# Designing a minibinder against a flavin reductase domain protein

Arginine is the signature residue of this site, recurring in its helices, strands and loops among small polar and aromatic side chains. The target is the FMN-binding flavin reductase domain protein of Cellulomonas flavigena, and the binder has 69 residues. Every structure and binding outcome here is computed, not measured.

Target sequence: MPRPSEARLTLPRPDVPGWAGSPGTGAGLRDVMRGFATGVCLATTYRDRQGDRQHDVLTVNSLTSLSLDPPLVAVSLRRDSAFLEDLKDSGAWAVSILAGGDSDVARSCARGRAARRDLVHELPASPGSATGALVMHGSSWLECVTWASFDVGDHVLVVGEVVALNERGEDQALVFLHSRFHAVE

Starting binder, the first lead: MNLQNLSDEEYDEAEAFMKENPEKLKPFEVDGDYFYFVALEAYGEYGDNLEEVKEYLEEKKKEYEKMQR

Predicted starting complex, target first:
Amino acid sequence: MPRPSEARLTLPRPDVPGWAGSPGTGAGLRDVMRGFATGVCLATTYRDRQGDRQHDVLTVNSLTSLSLDPPLVAVSLRRDSAFLEDLKDSGAWAVSILAGGDSDVARSCARGRAARRDLVHELPASPGSATGALVMHGSSWLECVTWASFDVGDHVLVVGEVVALNERGEDQALVFLHSRFHAVE
Amino acid sequence: MNLQNLSDEEYDEAEAFMKENPEKLKPFEVDGDYFYFVALEAYGEYGDNLEEVKEYLEEKKKEYEKMQR
């Protein structure tokens, strides 16, 4: 069956009385989702320029498991991000699942692009053997090649086929909840 | 929501805005992580409109303090 790489669905859209997006101040999609706890990852990719590999890193909390066979995961990235441009160029990326002790690096890699570019070279990370995308030392990580992507409003859902992985057996996770990082056992 | 809710340009602009207004925003720094992320939200919604940003941050500060009980 063909793999969707650029899909557009035409679905019925019911008439939903009274819906106008965010209802009033203090309540809306952002506020509801603030209470939805997530894990935290560093996403990494690169762009090659005339034999010079330029790495990028970004803290994400949108990693989701999609399929075991084929082994697929996804992340959601802003449509107009330079990270996404690099990812589209290489087709290679990785995610490193952060542990409870990693809140400082999670915080640092959630900063603006200029700050992220400066610090990527200081990370305790090495190029993964399958893709070349950076993977954090001592973490659980996945190396991915892009399987498909979907425009979803102001984001792109990028689906990756997992081509290499590492599992770190640890009990303490880094969690993002109520706009804060938490270490959870 | 997704930690990636602003464009690259908006992230840089929001951080510059926060650096340019440290004393005006300091009353809302109830927790460093919480403040940073809600300030990004405020900038994404209101840009450099300081009065609307402060109103949003006051509302979120109250929500934070309520959660701490």

Substitutions always refer to the binder, and each variant is built on the current lead.

## Variant 1

Q: Imagine changing only N5->D, in the binder's opening loop. How does affinity compare?

A: Predicted affinity is roughly unchanged. N5 only grazes target R78 and H155, while D5 forms a salt bridge with target R30. An acid suits this basic surface, but the added pair brings no clear benefit, and the starting design remains the lead.

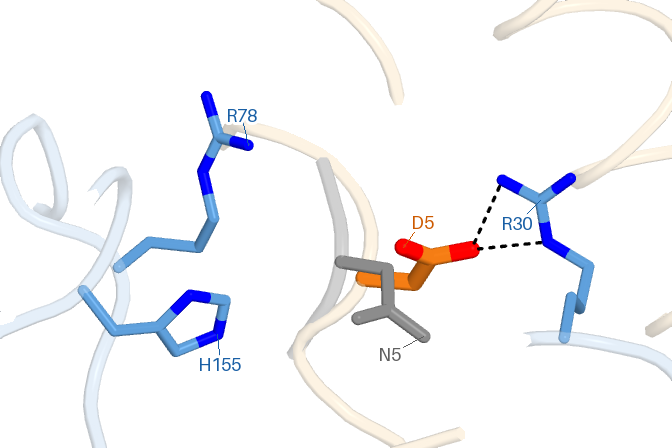
N5->D beside target R30, R78 and H155, with the old side chain gray, the new one orange and target residues blue. Throughout, dashed lines are the polar contacts of just the one model drawn; a bond that most other predictions lack is treated as absent in the text.

## Variant 2

Q: What outcome is expected from N5->D together with Y11->K, in helix 1?

A: Binding likely improves. Y11 hardly reaches target A110 and G112, whereas K11 hydrogen-bonds to the A110 backbone and rests against G112. D5 pairs with target R30 and bonds through its backbone to target R78, and binder E10 and D12 gain contacts too. Since N5->D alone is neutral, lysine probably makes the difference, perhaps with help from D5. Both are carried forward.

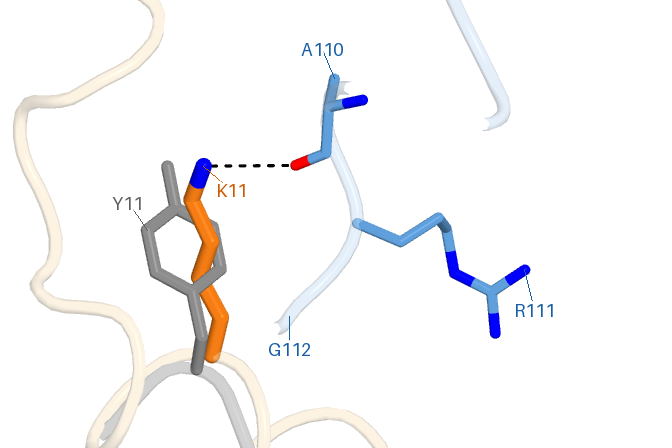
Y11->K with target A110, R111 and G112.

## Variant 3

Q: True or false: V38->N, in helix 3, costs the binder some binding.

A: False; predicted binding is retained. Both side chains merely brush target R34 and S179, which may explain the tolerance. New contacts from binder D33 and Y56 bring no clear gain, so V38 stays.

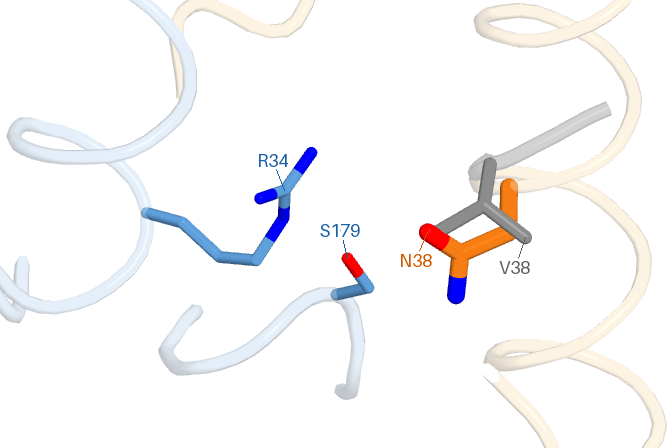
V38->N near target R34 and S179.

## Variant 4

Q: Suppose the lead takes Q4->E in the opening loop and K11->Y in helix 1. How does affinity compare?

A: Predicted affinity is lower. Q4 lies against target L58 and bonds to the T59 backbone; E4 shifts to target V60, N61, S62 and S76, keeping a backbone bond to H155. Y11 packs against target R111 and G112 but lacks lysine's bond to A110, and binder D5 loses its salt bridge. Removing K11 is a plausible cause, though E4 may contribute. Neither is kept.

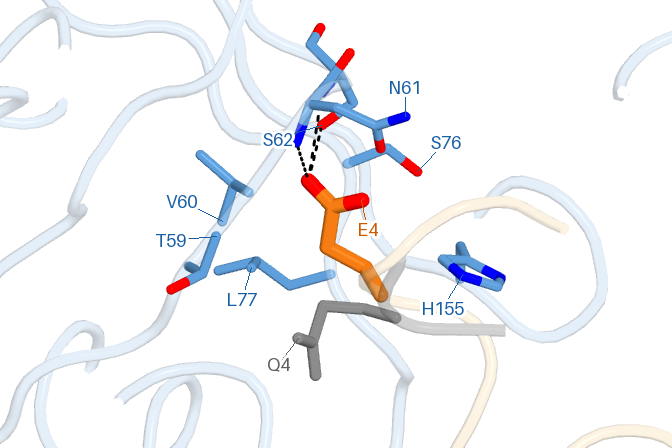
Q4->E with target T59, V60, N61, S62, S76, L77 and H155.

## Variant 5

Q: What is the expected effect of E41->K in helix 3 with Y64->V in helix 4?

A: Binding is likely much impaired. E41 leans on target R30 and pairs with R34. K41 finds target D31, but puts a positive charge beside both arginines. Position 64 only skims target R180 either way, so repulsion at 41 is the likelier explanation, although it is not isolated. The lead stands.

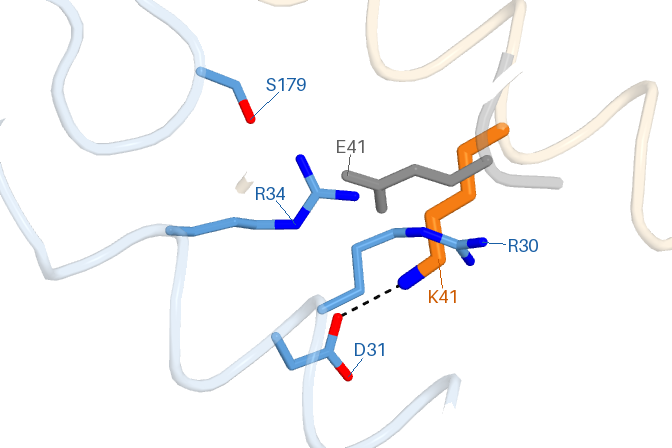
E41->K among target R30, D31, R34 and S179.

## Variant 6

Q: True or false: Y34->D, in helix 3, weakens binding.

A: True, and the predicted loss is large. Y34 lies across target S179 and R180. D34 still touches R180, and adds a salt bridge to target R107 and a bond to the F181 backbone, but S179 packing disappears, as do binder D12's contacts. These polar gains apparently cannot replace the broad aromatic ring. Y34 stays.

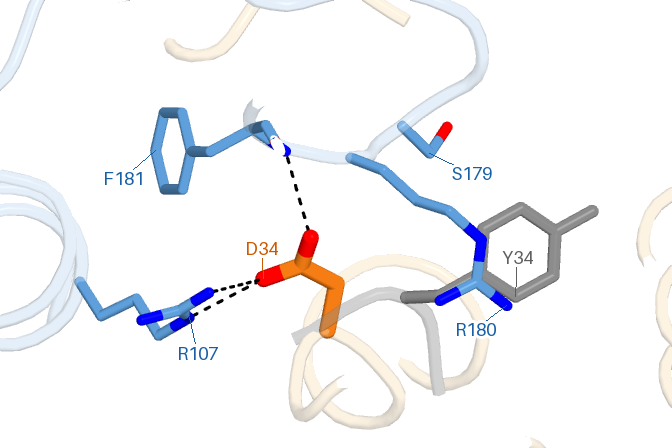
Y34->D with target R107, S179, R180 and F181, the old binder laid onto the new pose.

## Variant 7

Q: Imagine E10->Q and A14->G, both in helix 1. How does affinity compare?

A: Predicted affinity is higher. Q10 gives up E10's salt bridge to target R78, and position 14 makes no lasting contact before or after. Binder D5 and D12 lose interactions, while the opening loop gains some: M1 with target R30, L3 with F181 and Q4 with the N61 backbone. The loop may settle better, but the substituted residues' own contacts do not explain the gain. Both join the lead.

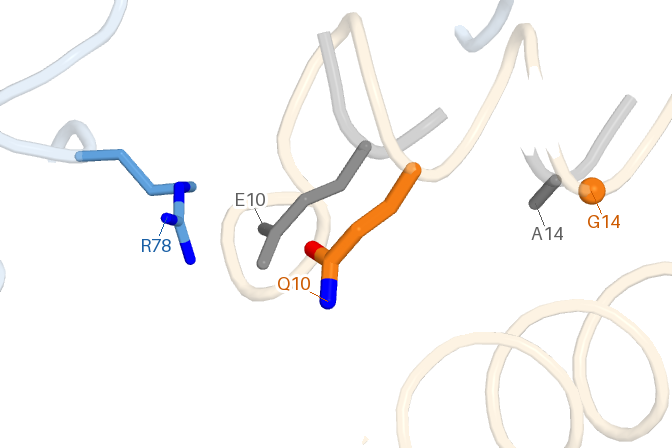
E10->Q and A14->G with target R78.

## Variant 8

Q: What outcome is expected from E15->S in helix 1 with E41->M in helix 3?

A: Binding likely falls sharply. Short, neutral S15 loses the salt bridge to target R111. M41 preserves packing against target R30 but cannot pair with R34. Two charge pairs vanish together, so their shares are unknown, though the result again suggests that position 41 favors an acid. Both glutamates stay.

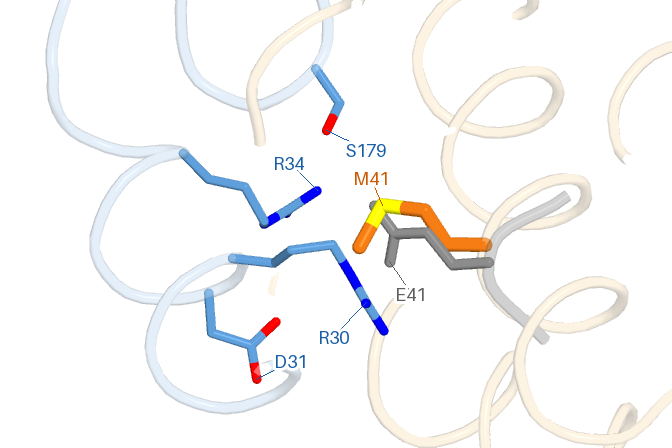
E41->M with target R30, D31, R34 and S179.

## Variant 9

Q: True or false: Q4->L, in the opening loop, costs some binding.

A: False; the model predicts a gain. In the current lead, Q4 hydrogen-bonds to target N61, S62 and H155. L4 instead packs against target A110, a small nonpolar partner. Binder N2 gains contacts with target V60 and the N61 backbone, and M1 with target M33. Leucine seems to rearrange the loop, letting N2 occupy the polar patch. It is carried forward.

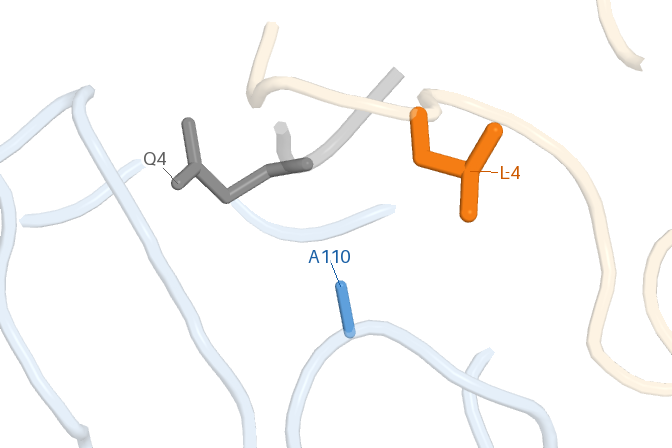
Q4->L with target A110, the old binder laid onto the new pose.

## Variant 10

Q: Suppose D8->N in helix 1 accompanies D31->Q in the loop before helix 3. How does affinity compare?

A: Predicted affinity is much lower. D8 nestles against target G112 and R113, bonds to the R113 backbone and forms a salt bridge with R116. Neutral N8 keeps only a hydrogen bond to R116. Q31 also loses binder D31's salt bridge to target R180. Either loss could matter, and neither substitution is kept.

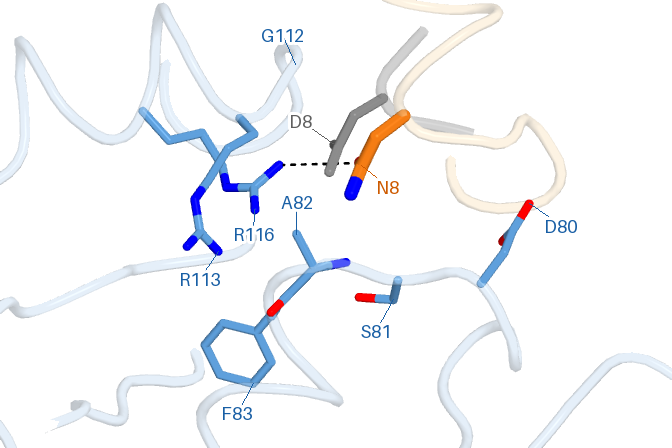
D8->N with target D80, S81, A82, F83, G112, R113 and R116.

## Variant 11

Q: What is the expected effect of D8->E in helix 1 with F37->K in helix 3?

A: Binding is likely much impaired. E8 retains aspartate's interactions with target R113 and R116, exchanging G112 for A82. F37 packs against target F176, S179 and F181; K37 loses F181 and brings positive charge near target R34. Replacing a ring in this aromatic patch looks the more damaging change, though the longer acid is not tested alone. The lead stands.

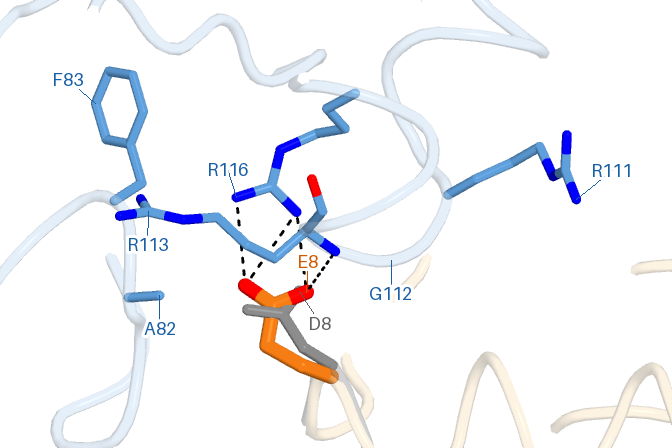
D8->E with target A82, F83, R111, G112, R113 and R116.

## Variant 12

Q: True or false: D31->E in the loop with M67->L in helix 4 reduces binding.

A: False; predicted binding holds about level. Hydrophobic L67 rests on target H178 as methionine does, while E31 loses the salt bridge to target R180. That bridge therefore seems dispensable, pointing toward D8->N as the larger problem in variant 10. The lead is unchanged.

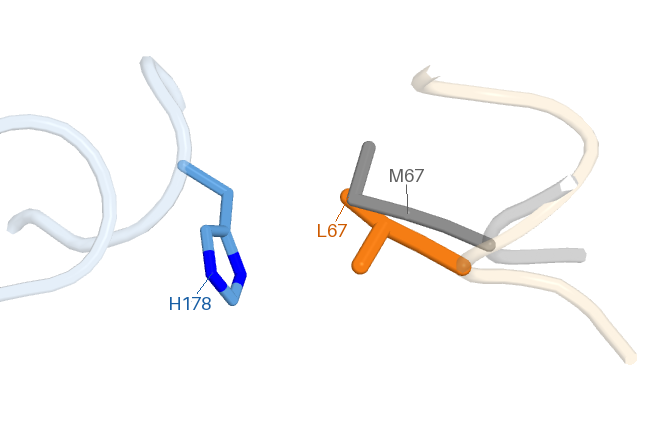
M67->L against target H178.

## Variant 13

Q: Imagine N2->W in the opening loop and Q10->N in helix 1. How does affinity compare?

A: Predicted affinity is far lower. N2 packs against target V60 and hydrogen-bonds to the backbones of N61, S62 and S76, plus the S62 side chain. Bulky W2 only grazes N61. Position 10 loses just a faint contact with target R78, so the lost amide network is the probable cause. Neither is kept.

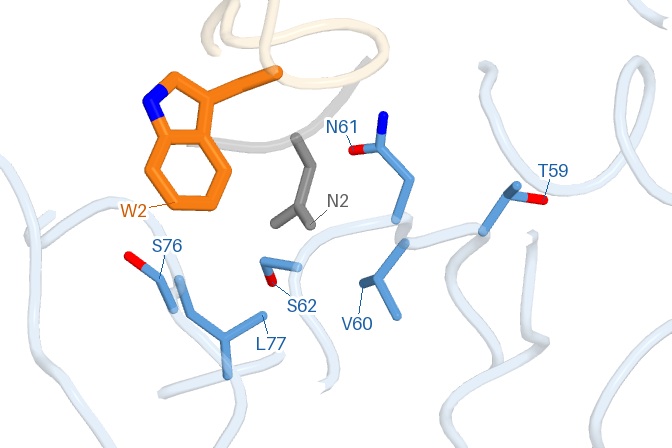
N2->W with target T59, V60, N61, S62, S76 and L77.

## Variant 14

Q: What outcome is expected from D5->N and L6->Y, both in the opening loop?

A: Binding likely drops steeply. D5 now hydrogen-bonds to target H155 and R78, whereas N5 scarcely meets R78. L6 brushes target R78, and Y6 brushes R30 as well. Binder N2 also loses several contacts, suggesting a displaced loop. Aspartate may matter more here than in variant 1, or tyrosine may be disruptive. The lead stands.

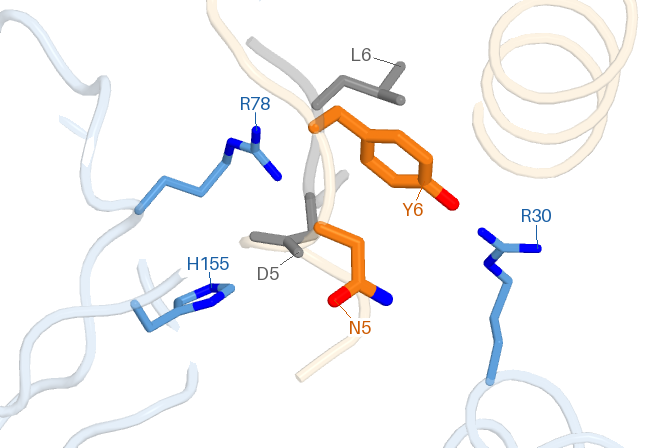
D5->N and L6->Y with target R30, R78 and H155.

## Variant 15

Q: True or false: K11->E in helix 1 with D31->W in the loop costs binding.

A: True; predicted binding is far weaker, and the model cannot place the binder reliably. In the lead, K11 bonds to the target's A110 backbone and packs along A110, R111 and G112, while binder D31 pairs with target R180. Glutamate cannot donate lysine's hydrogen bond, and tryptophan adds bulk, but without a dependable structure both explanations are conjecture. Neither is kept.

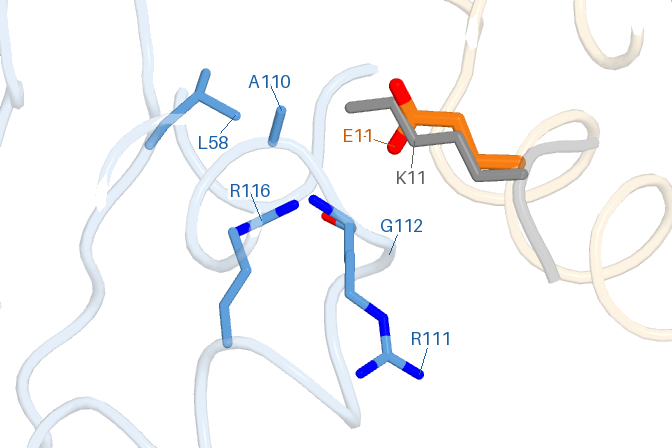
K11->E with target L58, A110, R111, G112 and R116.

## Variant 16

Q: Suppose helix 4 takes Y64->Q and M67->S. How does affinity compare?

A: Predicted affinity is much lower. Position 64 remains at the fringe of target R180, while small, polar S67 loses the packing on target H178 that methionine and leucine supply. That loss is a plausible cause, but both variants replacing Y64 fare badly, so the tyrosine may matter too. The lead stands.

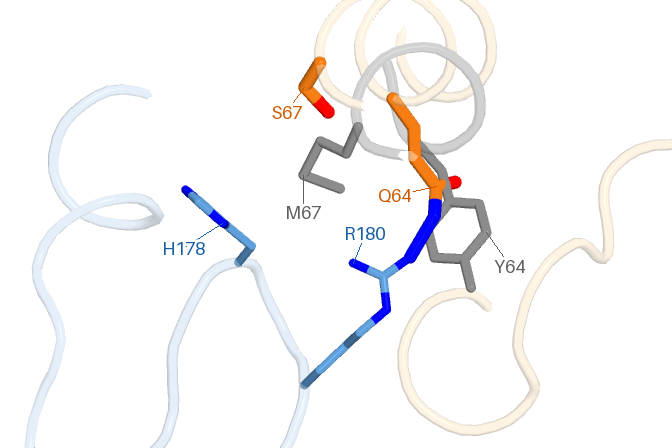
Y64->Q and M67->S with target H178 and R180.

## Variant 17

Q: What is the expected effect of L4->Q in the opening loop with D12->E in helix 1?

A: Binding is likely impaired. Q4 leaves target A110 for N61, S62 and H155, and binder N2 loses its hold on V60 and the N61 backbone. E12 reaches further than D12, which only skims target G112, and bonds to the backbones of target R113 and A114. This largely reverses variant 9, suggesting that losing leucine outweighs anything E12 adds. Neither is kept.

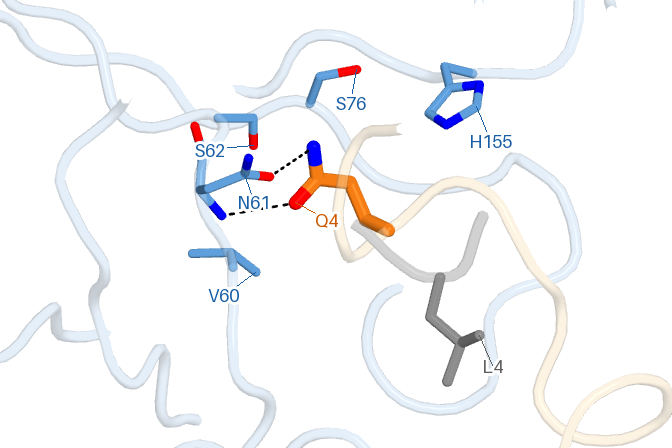
L4->Q with target V60, N61, S62, S76 and H155, the old binder laid onto the new pose.

## What this target wants

The best design is variant 9, carrying Q4->L, N5->D, E10->Q, Y11->K and A14->G. It is predicted to bind far better than the start, with a confidently modelled interface.

Final binder: MNLLDLSDEQKDEGEAFMKENPEKLKPFEVDGDYFYFVALEAYGEYGDNLEEVKEYLEEKKKEYEKMQR

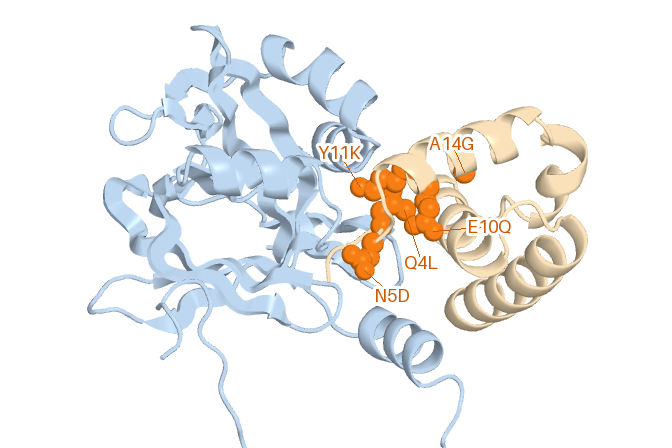
The final complex, with the target pale blue, the binder pale orange and side chains that differ from the start as orange spheres.

In the opening loop, the predictions favor a small amide at 2 for target N61, S62 and S76, leucine at 4 against target A110, and probably aspartate at 5 beside target R78 and H155. Binder L3 packs against target F176 and F181, though it is never varied.

Along the helices, they favor acids at 8, 15 and 41, facing target R116, R111 and R34 respectively, and lysine at 11 for the target's A110 backbone. They also favor aromatic rings at 34 and 37 against the target's F176 to F181 stretch, and a hydrophobic residue at 67 on target H178. Only the preferences at 4 and 34 rest on single substitutions; the rest are inferred from pairs.

The predictions argue against bulk at 2, positive charge at 37 or 41, and trading the ring at 34 for an acid. Even on this arginine-rich surface, salt bridges are not all equal: those from binder positions 10 and 31 appear expendable.